The target was a GNAT-family acetyltransferase from Dickeya.

Target sequence: MMERLSHHNMIEYYQQHALFWDSERHHEILTTNDTTTIYYNDEIIGFFCLKTDINASFCWIKDLQLYPEWRNYGIGKWVLETIESTCRQQHLCWLRLCVFINSPALALYYRHGFVLVDENTGILRLEKQLSSSCPVNRQEK

Starting nanobody, numbered sequentially along the chain: QVQLQESGGGLVQAGGSLRLSCAVSGISVSTSVMYWYRQAPGKQRELVAIILSSGETGYADSAKGRFTISRDNTKNTVYLQMDNLKPEDTAVYYCNAFRNRAHYWGQGTQVTVSS

Modelled complex:
Amino acid sequence: MMERLSHHNMIEYYQQHALFWDSERHHEILTTNDTTTIYYNDEIIGFFCLKTDINASFCWIKDLQLYPEWRNYGIGKWVLETIESTCRQQHLCWLRLCVFINSPALALYYRHGFVLVDENTGILRLEKQLSSSCPVNRQEK
Amino acid sequence: QVQLQESGGGLVQAGGSLRLSCAVSGISVSTSVMYWYRQAPGKQRELVAIILSSGETGYADSAKGRFTISRDNTKNTVYLQMDNLKPEDTAVYYCNAFRNRAHYWGQGTQVTVSS
Repeated sequence: MMERLSHHNMIEYYQQHALFWDSERHHEILTTNDTTTIYYNDEIIGFFCLKTDINASFCWIKDLQLYPEWRNYGIGKWVLETIESTCRQQHLCWLRLCVFINSPALALYYRHGFVLVDENTGILRLEKQLSSSCPVNRQEK
Repeated sequence: QVQLQESGGGLVQAGGSLRLSCAVSGISVSTSVMYWYRQAPGKQRELVAIILSSGETGYADSAKGRFTISRDNTKNTVYLQMDNLKPEDTAVYYCNAFRNRAHYWGQGTQVTVSS
């Protein structure tokens, strides 16, 4: 179950930042948005979950998880590039995510052109502009 | 006008230490998110360390355990203590500040680590 993988990977970060893990809310996010399974050689290695708003021209990476044994093989880079390509094909302007300051993925996001746009209590909101001709930047309510 | 000025770079032997400084004017380091980045020749600029306005810190894997970001709010200055330096740490090191939805960059300081 995808929620179990997210819980396994993220619960320590939630606890370190005095946050409560809400399994019911997380399950709702995964089921009401576009969730994609990642395969390598016919083996499930992770998943990602996207929330897209065509009218406001943004995509949120709501969740991106790999099984621990598949980290550090450049797969995170490949997945980000795949998500970005998909967003460009849909003519979306912004790709967004939240990440904990102590996450090992932080450097990966910065390397791929994400920039900080907001910060709250160790949670960083990052954004990448995908087109030079973007409309007014809209923030999620 | 916001200005960031790095200093403290130089030539050092492998295993040595350096302390970089970033003097900031025009904004307060205590209310900003502060960064150290580096860029080696022919490579992309990469994150080294971050310190939030709260004082909480983060590090890239390549820096963890060897480098320490800190700040002195009374001098409005951010530091990078670099210990156990390796030839692969050779790069131009840049300071960056995020405040009021804007990023500000310094000019960089060269660090060269000889084997």

All structures and changes in binding described here were predicted, not measured.

## Candidate 1: F98->L

With F98->L in CDR3, the nanobody was predicted to associate with the target less readily than the starting design, which served as the template. Neither could be placed reliably on the target, so no contact explained why the smaller, aliphatic side chain fared worse. F98 stayed.

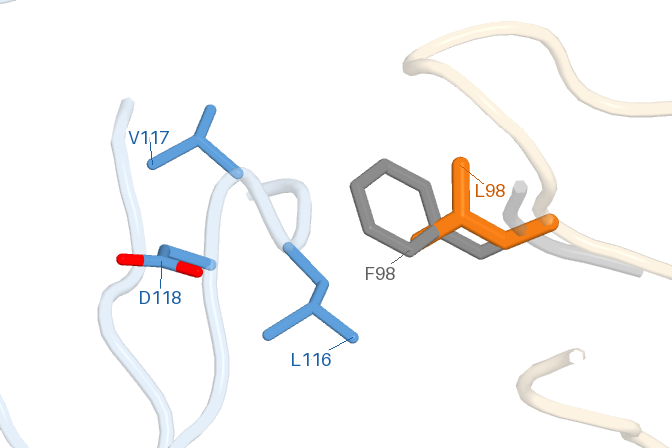
F98->L near target L116, V117 and D118, with the old side chain gray, the new one orange and target residues blue. Each close-up shows one of several predicted models, with close polar atoms joined by dashes; only those that persist from model to model count as bonds in the text.

## Candidate 2: F98->Y/H103->L

Were F98->Y/H103->L made in CDR3, recognition of the target was expected to deteriorate. The pair added a hydroxyl to one ring and replaced a polar ring with leucine. The binding mode remained uncertain, neither substitution could be singled out, and both were dropped.

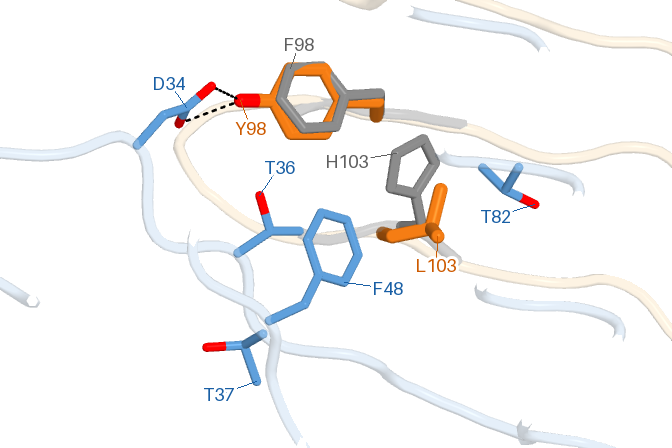
F98->Y/H103->L near target D34, T36, T37, F48 and T82, with the old binder laid onto the new pose.

## Candidate 3: V33->M/F98->M

The computed verdict on V33->M/F98->M was reduced binding. Flexible methionines replaced a branched side chain in CDR1 and an aromatic one in CDR3, but there was no dependable complex in which to trace their effects. The template stood.

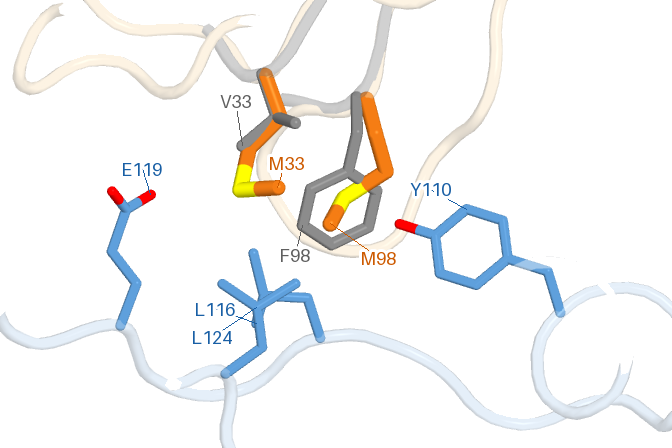
V33->M/F98->M near target Y110, L116, E119 and L124, with the old binder laid onto the new pose.

## Candidate 4: H103->M

Carrying H103->M, the modelled complex appeared less stable than the template's. Methionine gave up histidine's hydrogen-bonding nitrogens in CDR3, though with the nanobody's placement unresolved, that was only a possible cause. H103 was retained.

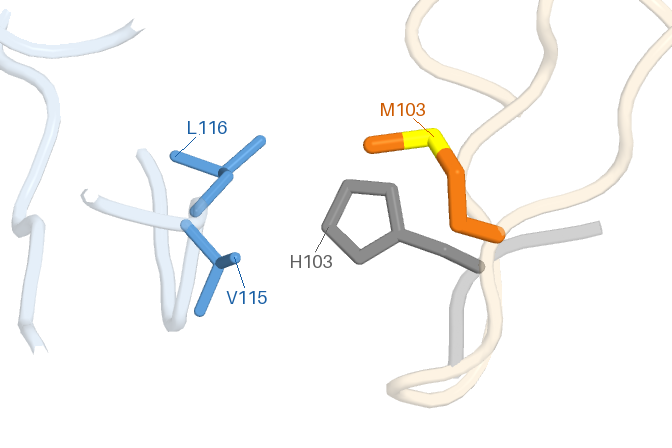
H103->M beside target V115 and L116.

## Candidate 5: H103->E

The H103->E variant was predicted to bind the target worse than the template. An acidic side chain thus failed to help where a hydrophobic one also had, again without trustworthy contacts to say why. It was discarded.

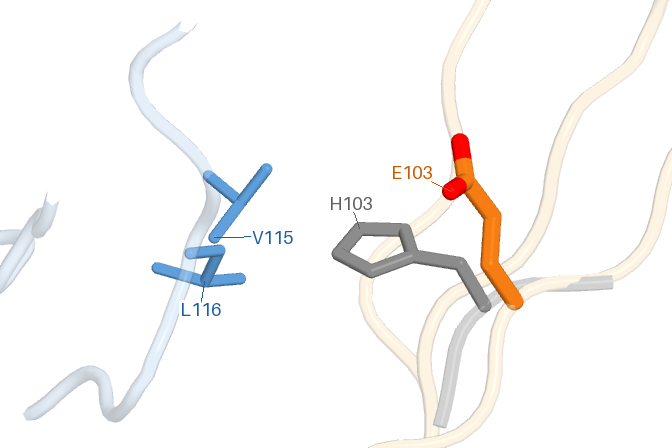
H103->E beside target V115 and L116.

## Candidate 6: F98->H

Set against the template, the F98->H variant was about indistinguishable in predicted binding. It did adopt a defined pose, with H98 resting against target L116 and hydrogen-bonding to its backbone. A flat, polar ring suited both roles, but brought no clear gain and was not kept.

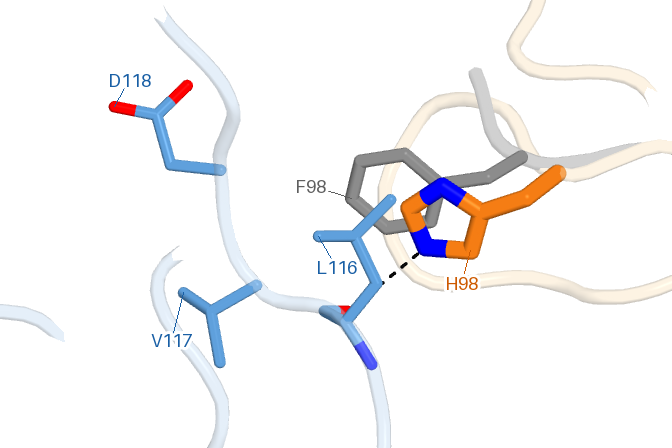
F98->H with target L116, V117 and D118.

## Candidate 7: T57->S

With T57->S in CDR2, the nanobody was predicted to associate about as readily as the template. Serine kept the hydroxyl and shed a methyl group. The pose was uncertain before and after, and T57 stayed.

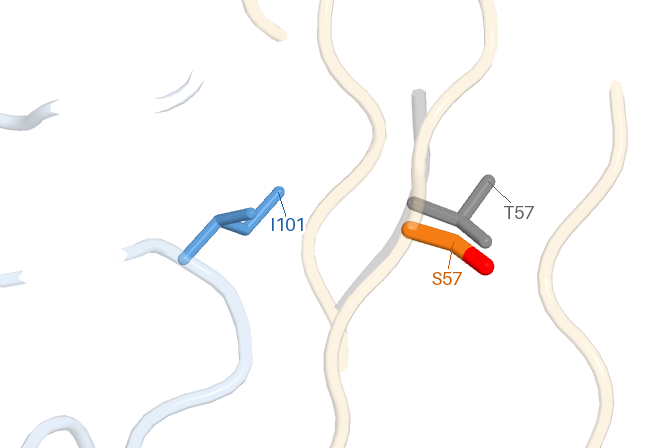
T57->S near target I101.

## Candidate 8: G58->Y

Were G58->Y made in CDR2, recognition was expected to improve. The glycine template had no settled orientation, whereas Y58 lay against target I101 and L106. A broad ring in place of no side chain plausibly gave the nanobody an anchor on this hydrophobic patch. This candidate became the template.

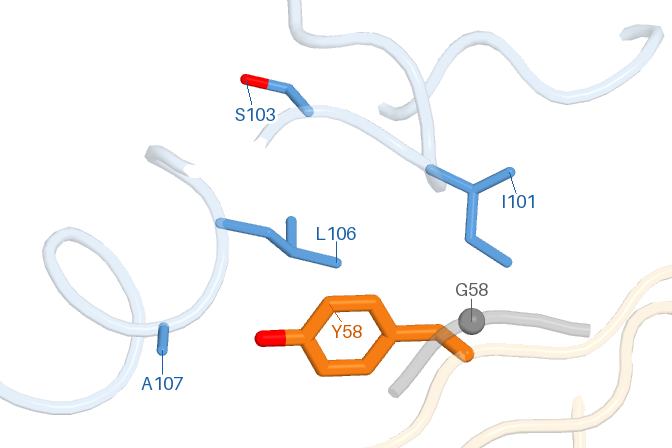
G58->Y with target I101, S103, L106 and A107.

## Candidate 9: F98->I/H103->L

The computed verdict on F98->I/H103->L was greatly reduced binding. In the new template, F98 lay across target L116, V117 and D118, while H103 hydrogen-bonded to the L116 backbone. Isoleucine lacked the flat face, leucine's side chain could not make that bond, and the pose became unreliable. Either loss could have been responsible, and both substitutions were dropped.

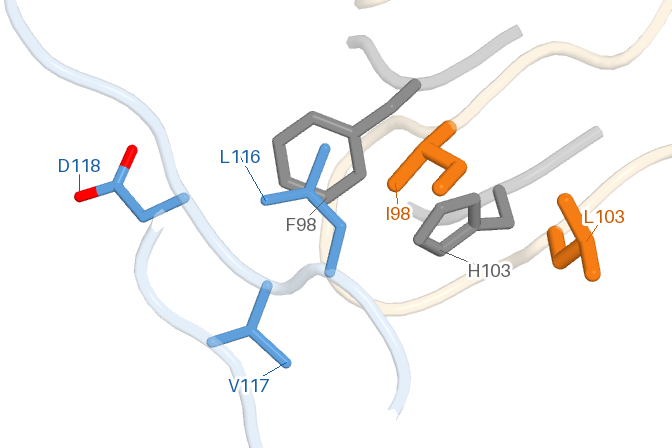
F98->I/H103->L with target L116, V117 and D118.

## Candidate 10: L52->Q

Carrying L52->Q, the modelled complex appeared far less stable than the template's. L52 in CDR2 had nestled against target I101 and E119, and with glutamine no convincing pose remained. A polar amide was probably a poor cover for I101's hydrocarbon surface. L52 stayed.

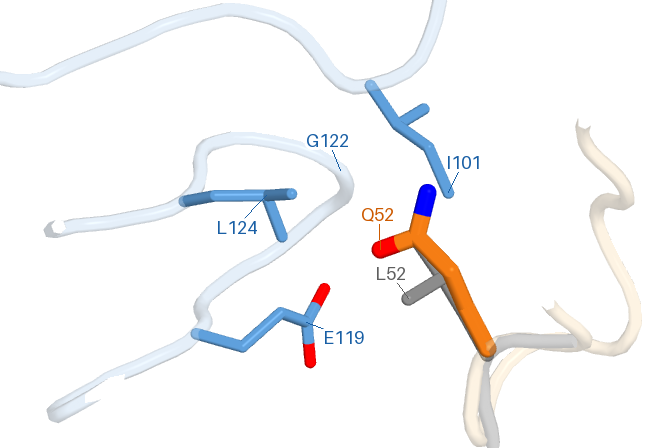
L52->Q laid onto the earlier design's pose, with target I101, E119, G122 and L124.

## Candidate 11: E56->F

The E56->F variant was predicted to bind about as well as the template. In CDR2, E56 had touched target I101. Phenylalanine kept that contact and reached target H17, while binder L52 picked up target G122. The wider footprint brought no clear advantage, so the template was unchanged.

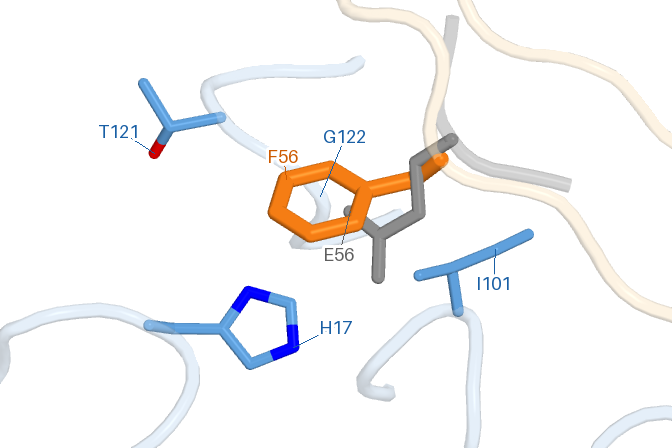
E56->F with target H17, I101, T121 and G122.

## Candidate 12: I50->V/L52->Y

Set against the template, I50->V/L52->Y proved far inferior in predicted binding. Both original CDR2 residues had leaned on target I101, and shrinking one while enlarging the other left no reliable pose. The fit there may have been disturbed, though this pair alone could not show by which change. Neither was kept.

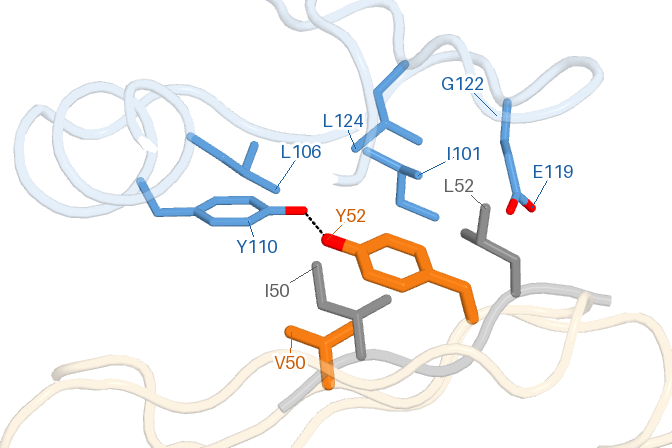
I50->V/L52->Y with target I101, L106, Y110, E119, G122 and L124.

## Candidate 13: I50->V

With I50->V alone, the nanobody was predicted to associate far less readily than the template. Trimming a single carbon from a side chain touching target I101 was enough to unsettle the pose, suggesting that isoleucine's reach mattered. This could account for the preceding result without clearing L52->Y. I50 was retained.

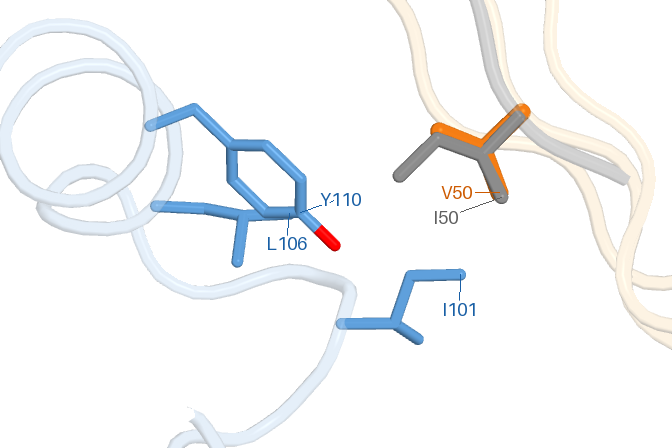
I50->V laid onto the earlier design's pose, with target I101, L106 and Y110.

## Candidate 14: F98->I/R101->L

Were F98->I/R101->L made in CDR3, recognition was expected to deteriorate sharply. The pair removed the ring lying on target L116, V117 and D118, along with a salt bridge from binder R101 to target E140. No dependable pose survived, and the template stood. F98->I had now featured in two large predicted losses, which cast suspicion on it without isolating it.

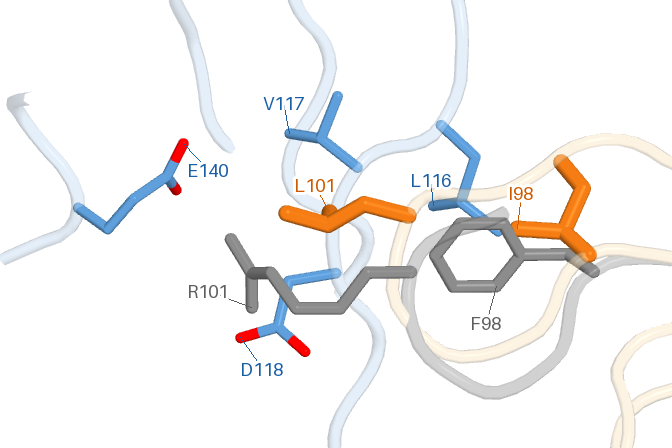
F98->I/R101->L laid onto the earlier design's pose, with target L116, V117, D118 and E140.

## Candidate 15: L52->I/E56->M

The computed verdict on L52->I/E56->M was improved binding. I52 preserved leucine's contacts with target I101 and E119, while M56 kept target I101 and added H17. Binder Y58 also gained a hydrogen bond to the backbone of target A107, so CDR2 may have seated more snugly. Neither substitution could take sole credit, particularly as F56 had also shed the charge and reached H17 without benefit. Both entered the template.

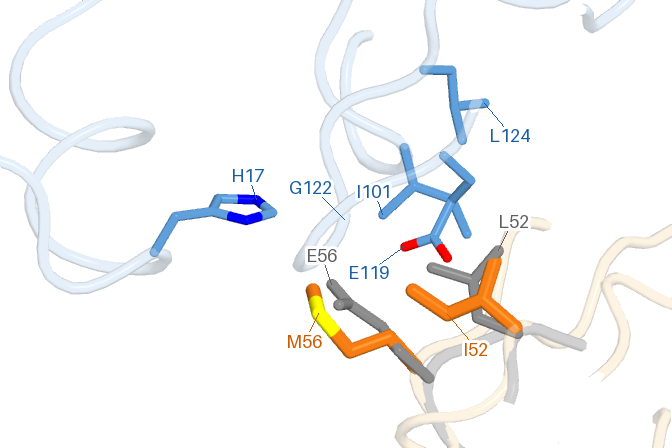
L52->I/E56->M with target H17, I101, E119, G122 and L124.

## Candidate 16: Y35->H

Carrying Y35->H in CDR1, the modelled complex appeared more stable than the template's. Y35 had touched target Y110 and L116 and hydrogen-bonded to Y110. Histidine let go of L116 but kept both the packing and the bond with Y110. Elsewhere, binder I50 gained contact with target Y110, Y58 with target A107, and H103 with target V115. The smaller ring probably let the surfaces settle closer. This became the template.

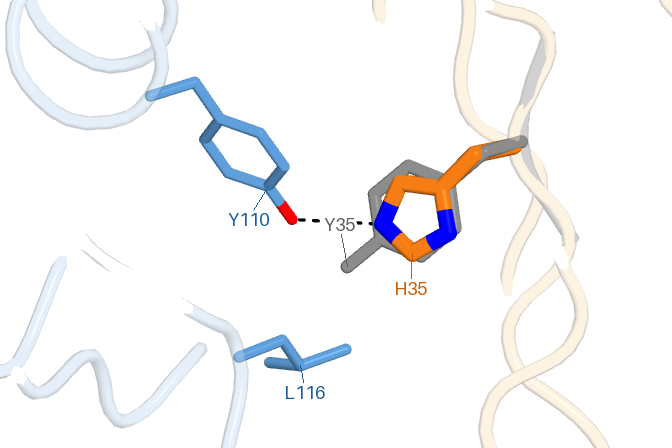
Y35->H with target Y110 and L116.

## Candidate 17: I52->Y/S53->D

The I52->Y/S53->D variant was predicted to bind far worse than the template. In CDR2, I52 had sat against target I101 and E119, with S53 just grazing E119. The variant could not be placed reliably. Tyrosine may have crowded the site, or aspartate may have repelled E119, and the pair could not distinguish these possibilities. Both were discarded.

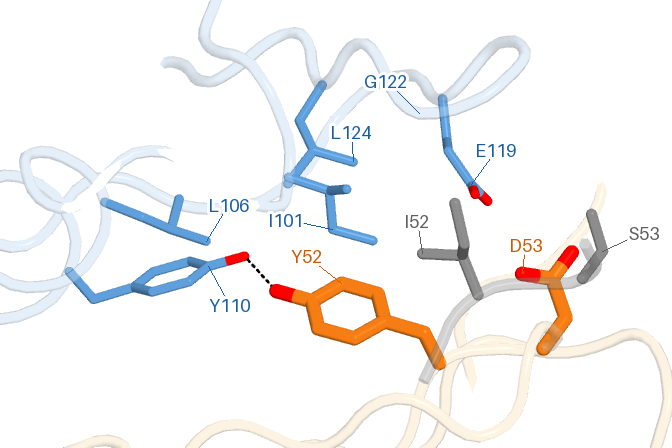
I52->Y/S53->D with target I101, L106, Y110, E119, G122 and L124.

## Candidate 18: V33->E

Set against the template, V33->E was far inferior in predicted binding. V33 in CDR1 had fitted against target L116 and E119, and with glutamate the pose lost definition. A carboxylate was probably ill suited to lie beside both a leucine and another acid. V33 stayed.

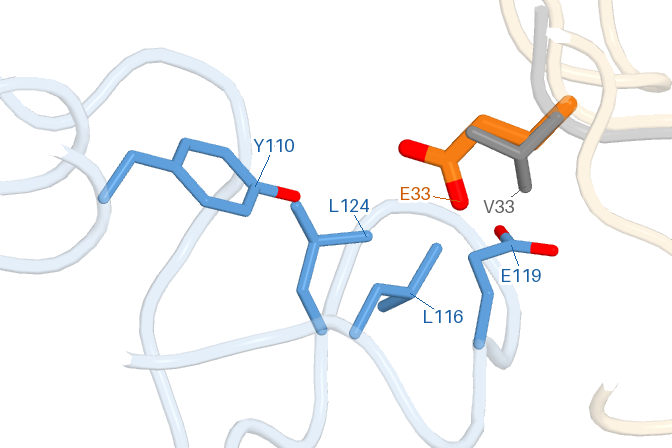
V33->E with target Y110, L116, E119 and L124.

## What the predictions favored

The best design was candidate 16, carrying Y35->H/L52->I/E56->M/G58->Y. It was predicted to bind far better than the starting nanobody, although its interface was modelled with only moderate confidence.

Final sequence: QVQLQESGGGLVQAGGSLRLSCAVSGISVSTSVMHWYRQAPGKQRELVAIIISSGMTYYADSAKGRFTISRDNTKNTVYLQMDNLKPEDTAVYYCNAFRNRAHYWGQGTQVTVSS

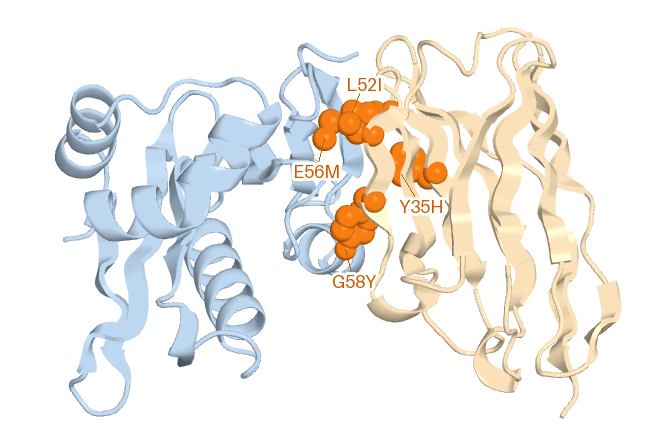
The whole final complex, with the target pale blue, the binder pale orange and side chains that differ from the start as orange spheres.

The predictions favored a hydrophobic CDR2 gathered around target I101. Tyrosine at binder position 58, beneficial on its own, covered target I101, L106 and A107 and hydrogen-bonded to the A107 backbone. Binder I52 and M56, favored as a pair, also touched I101 and extended to target E119 and H17, respectively. Position 50 preferred isoleucine to the shorter valine.

Target Y110 was met by binder I50, framework residues Y37 and L47, and H35, whose compact, hydrogen-bonding ring fared better than tyrosine. Along the target strand from V115 to E119, the models favored keeping a small hydrophobic valine at binder position 33, a flat ring at 98, and a histidine at 103 able to bond to the target's L116 backbone.

The clearest things to avoid, by these predictions, were shortening binder I50, putting polar glutamine at 52, and placing an acid at 33 near target E119. Tyrosine at 52, aspartate at 53, isoleucine at 98 and leucine at 101 or 103 also accompanied large predicted losses, but only in pairs, so their individual costs remained uncertain.